# Nanobody variants against an Acinetobacter DUF3828 protein

The target is a DUF3828 domain-containing protein from Acinetobacter, possibly a single domain of it. Its site combines helical surfaces with neighboring loops.

Target sequence: MKLIIFICALFAVSNSFAESNPSFEDQYYRLLTKYIEAQTQGSDVYRYSDGSEVTNPADKIKIQAERDCKTWRANKAFTAHIVDNFKAYEASKDKPFFIKASKAEWTKDLKDLDDKLNNSENSCQ

Starting nanobody: QLQLVESGGGLVQAGGSMRLSCAASRNIANYVVGWHRQAPGKQRELVAKILVDVTPYADSVKGRFTISRDNTKNTVYLQMNSLKVEDTAVYYCAAKRYNEETYYWGQGTQVTVSS

Predicted starting complex, target first:
């Protein structure tokens, strides 16, 4: 009986720990970091997978399209975390290190990212 | 429109230090601000970028360069230490609002590292 109760408490505690995701703020920082690291638009050197420099314009276009998709996915993961957890974001947004924007702005950003990712011309699927 | 003006470039001896400044025409708290460089005959490459306190660096400058910002002055800095001849380039400041695709560019400032 005590072991069964302790197993049930361990299940409750384990379920609580297993259902405990990183706090909203820890996941916010992780997702923001991934997004900022993925941003290579504008001036980055284009390289093949072997590290050699790309000079062919057609290959640059293909590599940039792949980078755009990666950046949009990372931004979507970050933006969706805010929209899906907006009460927690609103409680935290005045702390240092938080990007301040309205729910309407975050929601529009998420829709715009979904539109880019679902556009067949972008080849992100 | 966002305007960016770089300053602080010049001639420096190898092993020396230099600080670049990027002054923005308005508040940049929600902007990803980056330093890029272009050596003669080379592609323009990202050196460092900052949004809030997230500061990715190119591998070639890690441990030697530090990016920082002062939002009260709408200014981003690049502190360059242990400079090498291969750091010789035109350094550009670029900024993009975190959720937009358009980059705004400064005119650049020359950094020349002599041996």
């Amino acid at each position: 009986m005590k072991l069964i109760i302790f197993i049930c408490a361990l299940f409750a505690v384990s379920n609580s720990f297993a259902e405990s995701n990183p706090s909203f703020e820890d996941q916010y920082y992780r997702l923001l970091t991934k997004y900022i690291e993925a941003q290579t638009q504008g001036s980055d050197v284009y390289r093949y997978s072997d590290g050699s420099e790309v000079t062919n314009p057609a290959d640059k276009i293909k590599i940039q399209a792949e980078r755009d998709c990666k950046t949009w996915r990372a931004n979507k993961a970050f933006t969706a975390h805010i929209v899906d957890n907006f009460k927690a974001y609103e409680a935290s947004k005045d702390k240092p290190f938080f990007i301040k924007a309205s729910k309407a702005e975050w929601t529009k950003d998420l829709k715009d990212l979904d539109d880019k990712l679902n556009n067949s011309e972008n080849s992100c699927q | 429109q966002l305007q960016l003006v770089e300053s602080g470039g010049g001639l420096v001896q190898a092993g020396g230090s230099m600080r670049l400044s990027c002054a923005a025409s308005r508040n940049i708290a929600n902007y990803v601000v980056g330093w890029h460089r272009q050596a003669p005959g080379k592609q323009r490459e990202l050196v460092a970028k900052i949004l809030v306190d997230v500061t990715p660096y190119a591998d070639s400058v890690k441990g030697r360069f530090t990016i920082s910002r002062d939002n009260t002055k709408n200014t981003v800095y690049l502190q360059m230490n242990s400079l090498k001849v291969e750091d010789t380039a035109v350094y550009y400041c670029a900024a993009k609002r975190y959720n937009e695709e358009t980059y705004y560019w400064g005119q650049g400032t020359q950094v020349t590292v002599s041996s």

All structures and binding effects here are computed predictions, not measurements. Numbering runs sequentially along each chain, without an antibody scheme. Replacements are always in the binder, and the parent is the best design so far.

## Design 1

We replace Y with P at position 98, N with S at 99 and E with D at 101. The original CDR3 residues touch target Y35, W72, I99, W106, D109 and K116. The way I see it, this is a large predicted loss. No reliable pose emerges; proline probably disrupts both aromatic packing and backbone hydrogen bonding, though its effect is not isolated.

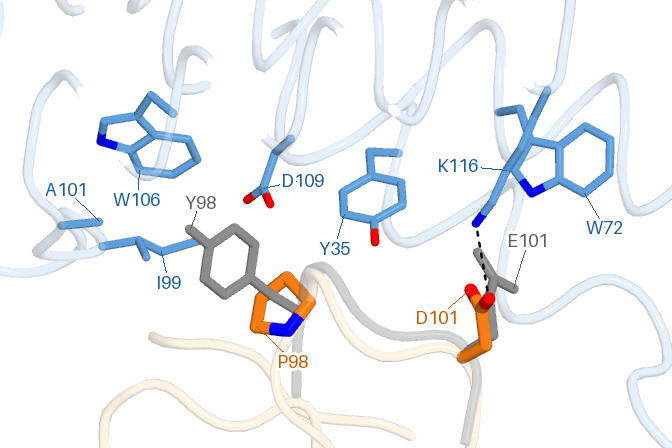
Y to P at 98 and E to D at 101 near target W106 and K116, with old side chains gray, new ones orange and target residues blue. These views use one predicted model apiece and draw its polar contacts as dashes; the text follows the consensus of the predictions, so the two can differ.

## Design 2

D to G at position 53 accompanies Y to F at 98. Binder D53 rests against target F97, while Y98 hydrogen-bonds to target Y35 and D109. Evaluated for predicted binding, the pair comes out neutral. Glycine loses contact, and phenylalanine packs against target Y35, F78, I99 and W106, perhaps offsetting the lost hydrogen bonds.

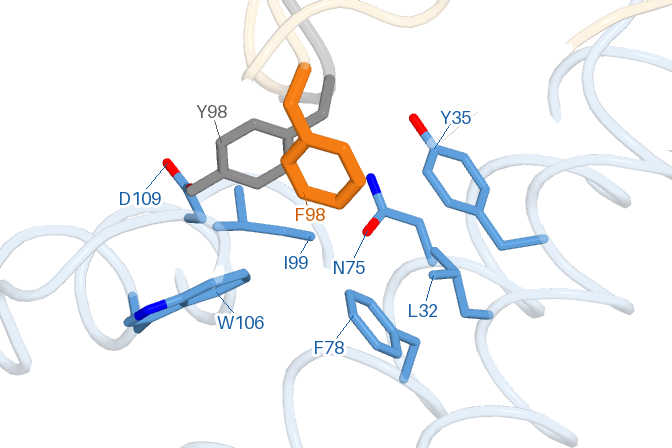
Y to F at 98, among target Y35, F78, I99 and W106.

## Design 3

Next come V to I at position 32, in CDR1, and E to G at 100. The valine grazes target I36 and Q39; the glutamate has no stable partner. Set against the parent, this variant is a stronger predicted binder and is carried forward. Isoleucine packs against target Y35, I36 and Q39, suggesting its extra carbon fills a gap, although glycine could help indirectly.

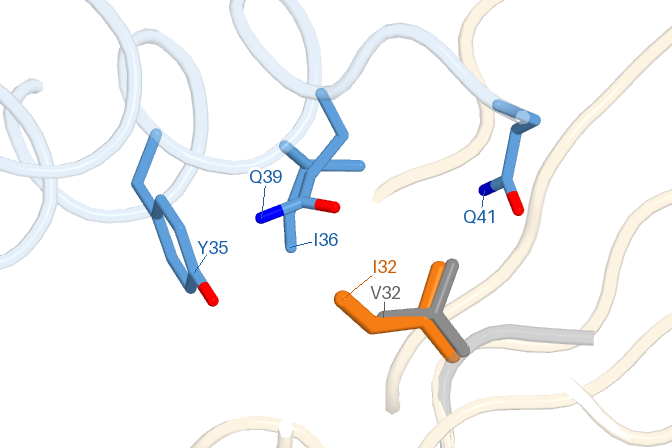
V to I at 32, beside target Y35, I36 and Q39.

## Design 4

CDR2 takes D to N at position 53, V to Y at 54 and Y to W at 57. Binder D53 touches target F97, and V54 nestles against target L32, T33, I36 and F97. I read the prediction as a loss for binding. Asparagine keeps its contact and position 57 still has none, but Y54 retains only target I36, so its ring may fit poorly.

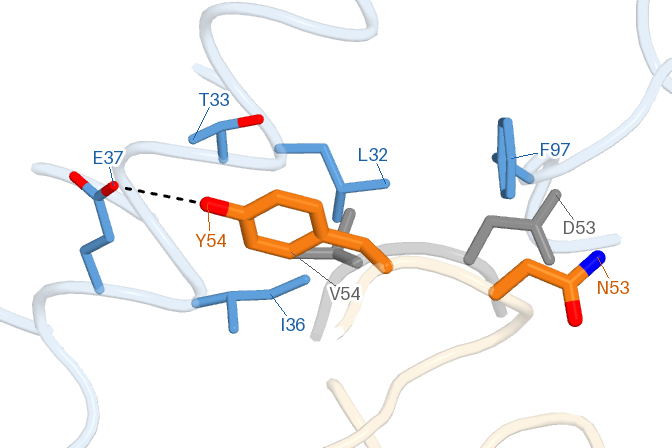
V to Y at 54 and D to N at 53, near target I36 and F97.

## Design 5

K to N at position 96 joins E to D at 101. The lysine hydrogen-bonds to target Y35, and the glutamate engages target W72 and K116. The computed call is favorable, making this the parent. Aspartate keeps only the K116 salt bridge, while binder N96 and H36 gain hydrogen bonds to target Q41, plausibly securing that loop.

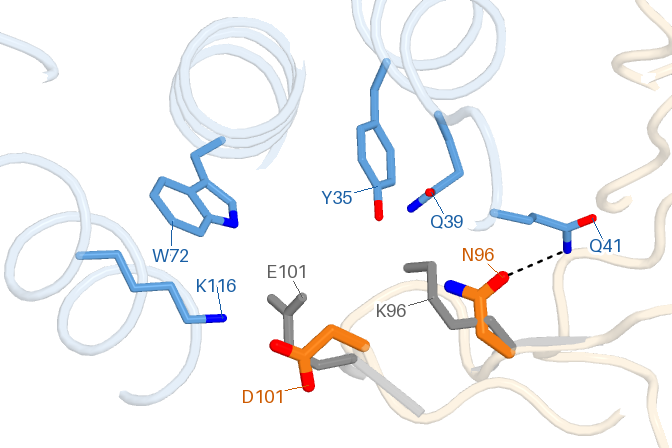
K to N at 96 and E to D at 101, with target Q41, W72 and K116.

## Design 6

Here we have I to L at position 32, Y to F at 98 and Y to N at 103. Binder I32 and Y103 both engage target Q39 and Q41; Y98 meets target I99 and W106. Against the parent, predicted binding is much weaker. Phenylalanine still packs, but leucine touches only target Q39 and asparagine disengages, suggesting a loosened hold on the loop.

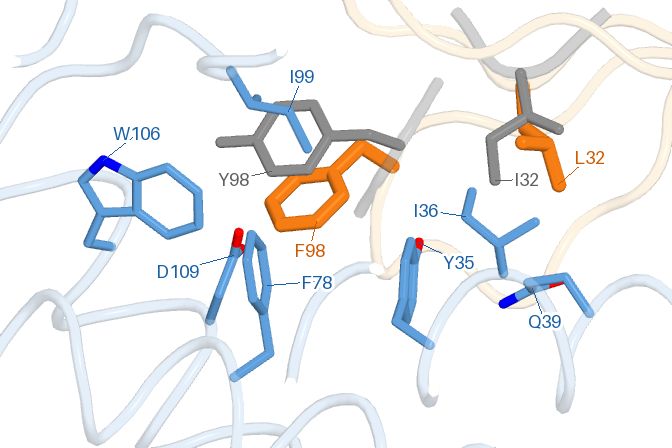
Y to F at 98 and I to L at 32, near target Y35, Q39 and W106.

## Design 7

I to D at position 32 is paired with L to I at 51; both old residues lie against target I36. To my eye, this is a large predicted loss. The binder shifts, and although aspartate hydrogen-bonds to target Y35, bonds to target Q41 disappear. Placing a charge against this largely nonpolar patch is probably costly.

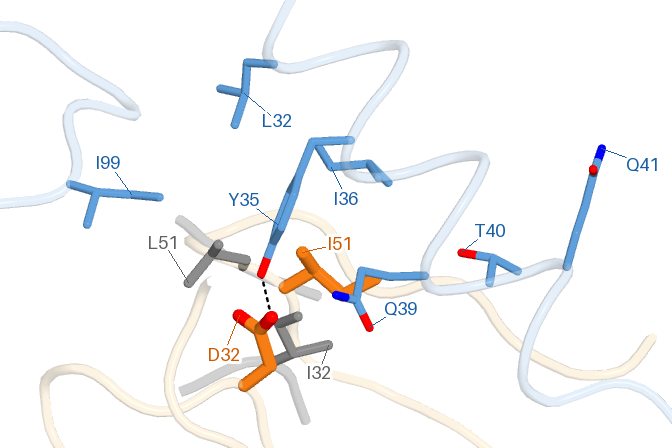
I to D at 32 and L to I at 51, around target Y35 and I36.

## Design 8

The replacements are V to Y at position 52, which contacts target F97, and A to L at 94, which brushes target Q41. The predicted effect on binding is unfavorable. Tyrosine additionally reaches target I99, but binder I32, G34 and H36 lose their hydrogen bonds to target Q41. Added bulk may displace that loop.

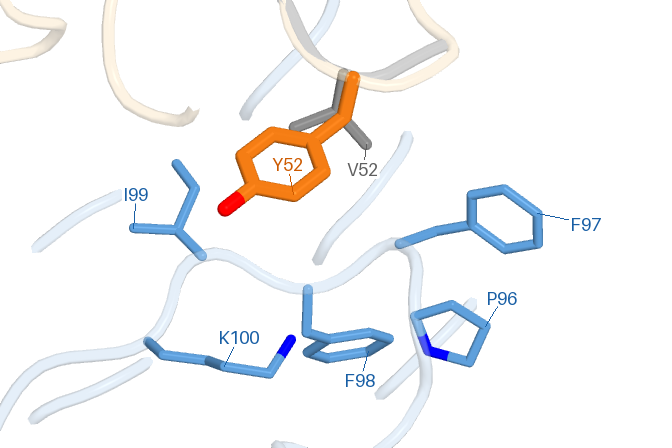
V to Y at 52, beside target F97 and I99.

## Design 9

This combines N to T at position 96, Y to F at 98 and D to E at 101, whose target partners include Q41, W106 and K116, respectively. The variant is modelled as equivalent to the parent, which stays. Phenylalanine preserves the packing, and glutamate's new hydrogen bond to target W72 may balance the one threonine gives up at target Q41.

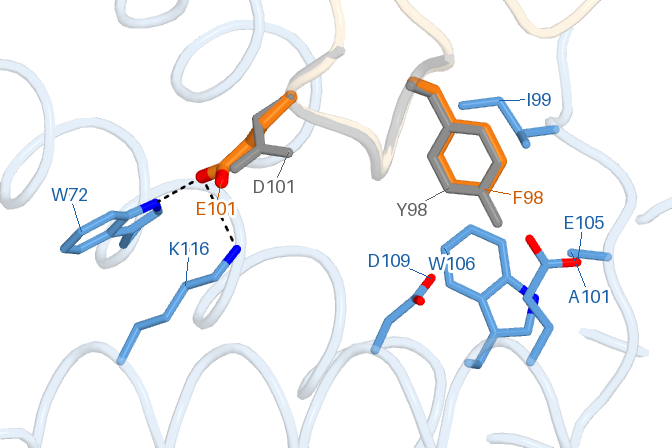
Y to F at 98 and D to E at 101, with target W72, W106 and K116.

## Design 10

Now come I to L at position 32, D to K at 53 and Y to W at 103. The aspartate touches target F97; the other two engage target Q39 and Q41. I see a predicted loss. Lysine forms a salt bridge with target D94, but leucine misses target Y35 and hydrogen bonds to target Q41 vanish, apparently outweighing it.

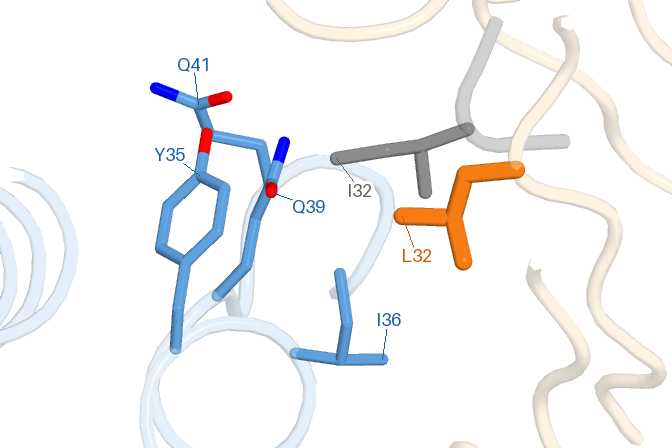
I to L at 32, facing target Y35, I36, Q39 and Q41.

## Design 11

V to S at position 33 accompanies Y to V at 103. Binder V33 skims target Q41, while Y103 packs against it and hydrogen-bonds to target Q39. The computed verdict is neutral, so the parent stays. The new valine still packs against Q41, suggesting the ring and hydroxyl are dispensable here.

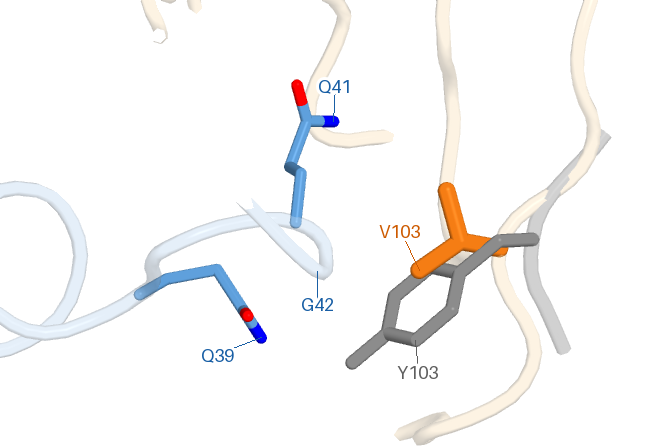
Y to V at 103, by target Q39, Q41 and G42.

## Design 12

V to S at position 33 returns with K to H at 49. The lysine hydrogen-bonds to the target backbone at I36, E37 and Q39. This variant is expected to bind far more weakly than the parent, and it cannot be placed confidently. Since serine was tolerated before, I suspect histidine, which lacks lysine's reach and dependable charge for engaging backbone carbonyls.

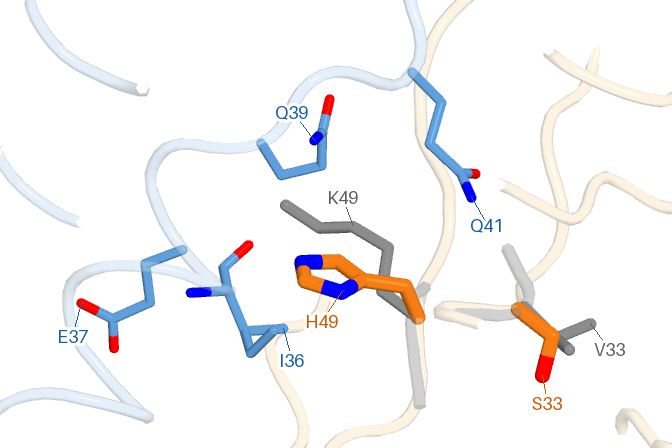
K to H at 49 and V to S at 33, overlaid on the parent's pose near target I36, E37, Q39 and Q41.

## Design 13

N to R at position 30 joins I to V at 32. The asparagine grazes target I99 and K100; the isoleucine packs against target Y35, I36 and Q39. As I read it, predicted binding drops. Arginine bonds to the target's K100 backbone and E105, but valine forfeits isoleucine's packing, which seems to matter more.

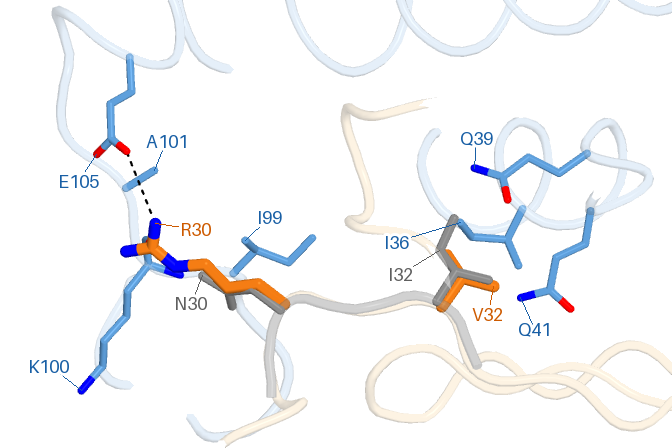
I to V at 32 and N to R at 30, with target I36, Q39, K100 and E105.

## Design 14

We take V to Q at position 33, P to L at 56 and Y to L at 98, residues that meet target Q41, I36 and W106, respectively. The computed call is strongly unfavorable. Most contacts persist, leaving the size of the drop unexplained, though binder position 98 loses its backbone hydrogen bond to target Y35, and K49 its bond to target E37.

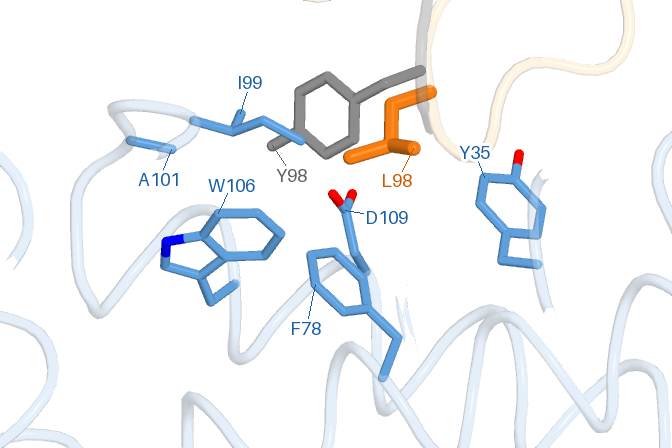
Y to L at 98, among target Y35, I99 and W106.

## Design 15

G to N at position 34 comes with V to F at 54. The glycine backbone bonds to target Q41, and the valine contacts target L32, T33 and I36. Beside the parent, this is a much weaker predicted binder. Asparagine loses contact, and phenylalanine meets only target Y29 and L32. Either position may lack room for a larger residue.

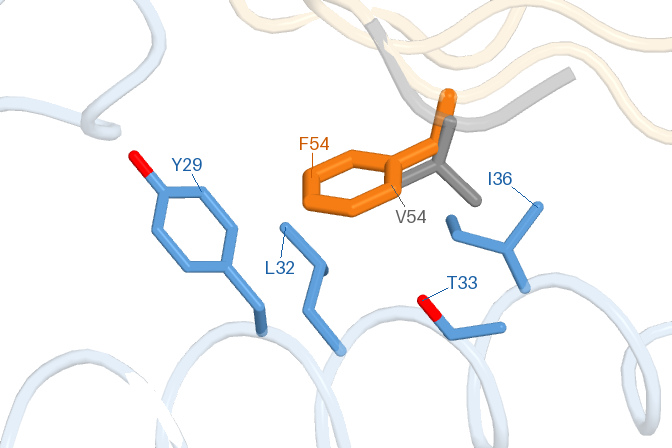
V to F at 54, along target Y29, L32, T33 and I36.

## Design 16

This has D to L at position 53, D to S at 101 and Y to F at 103, whose target partners include F97, K116 and Q39, respectively. I see a large predicted loss. The pose moves; leucine adds target Y29, but the K116 salt bridge and Q39 hydrogen bond disappear. Losing these polar anchors may unsettle CDR3.

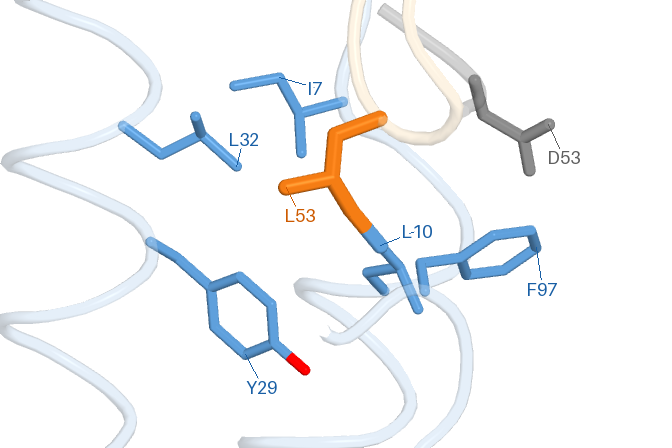
D to L at 53 near target Y29 and F97, with the parent overlaid on the new pose.

## Design 17

I to T at position 32, D to Y at 53 and Y to H at 103 alter residues touching target I36, F97 and Q41, respectively. The predicted effect is strongly unfavorable. With no dependable pose, contacts cannot explain it, though a smaller, polar residue at 32 could weaken packing.

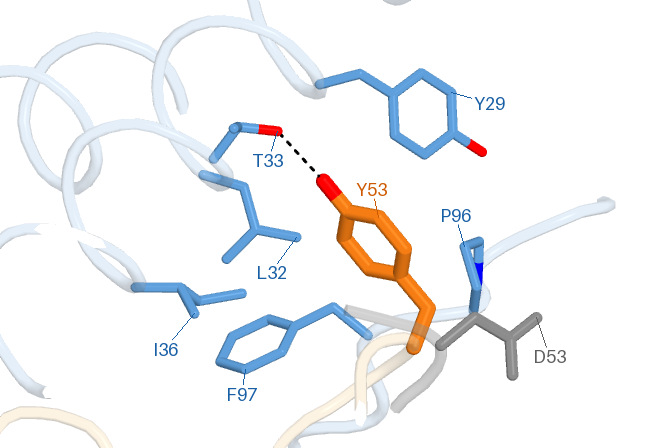
D to Y at 53, near target Y29, L32 and F97.

## Design 18

V to G at position 52, N to V at 96 and D to E at 101 change residues contacting target F97, Q41 and K116, respectively. Set against the parent, this is a stronger predicted binder and replaces it. Valine packs against target Q39, and the longer glutamate reaches target W72 while keeping K116. Binder D53 now engages target Y29, perhaps because glycine frees CDR2. No single replacement can claim the credit.

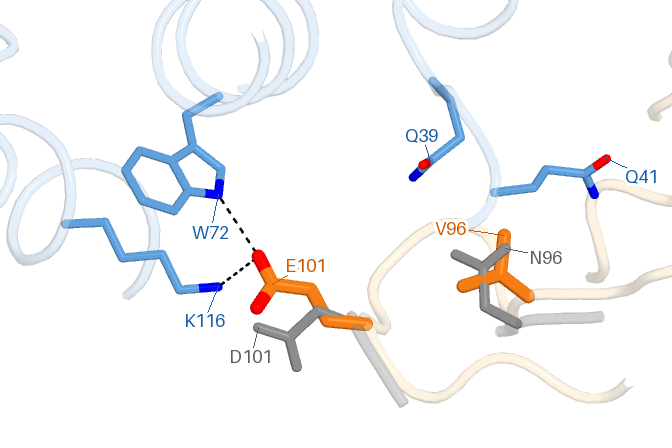
D to E at 101 and N to V at 96, with target Q39, Q41, W72 and K116.

## What the target wants

Design 18 is the best overall, with far better predicted binding than the start. It carries I32, G52, V96 and G100, with position 101 back to E.

Final sequence: QLQLVESGGGLVQAGGSMRLSCAASRNIANYIVGWHRQAPGKQRELVAKILGDVTPYADSVKGRFTISRDNTKNTVYLQMNSLKVEDTAVYYCAAVRYNGETYYWGQGTQVTVSS

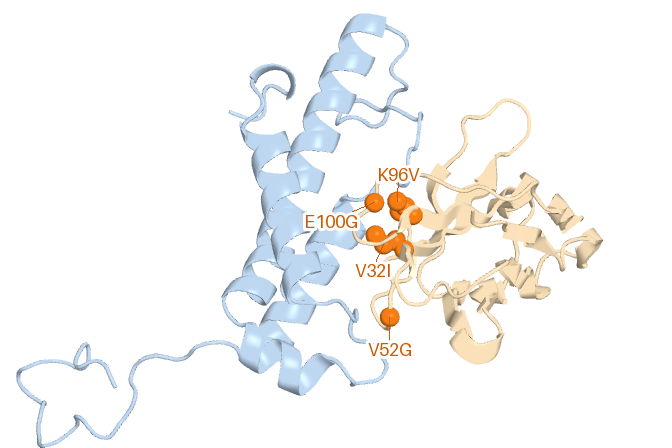
The final complex, with the target pale blue, the binder pale orange and side chains differing from the start as orange spheres.

The predictions favor closely fitted aliphatic side chains around target I36: isoleucine at binder position 32, leucine at 51 and valine at 54. They also favor lysine at 49 to reach the target backbone, tyrosine or phenylalanine at 98 against target I99 and W106, and an acid at 101 facing target K116. Position 96 accepts either polar or nonpolar residues, and 103 can manage with valine.

They argue against aromatic rings at 54, smaller or polar residues at 32, and changes that strip hydrogen bonds from target Q41. Extra salt bridges do not rescue designs that give up central contacts. Because replacements come in groups, these preferences remain inferences.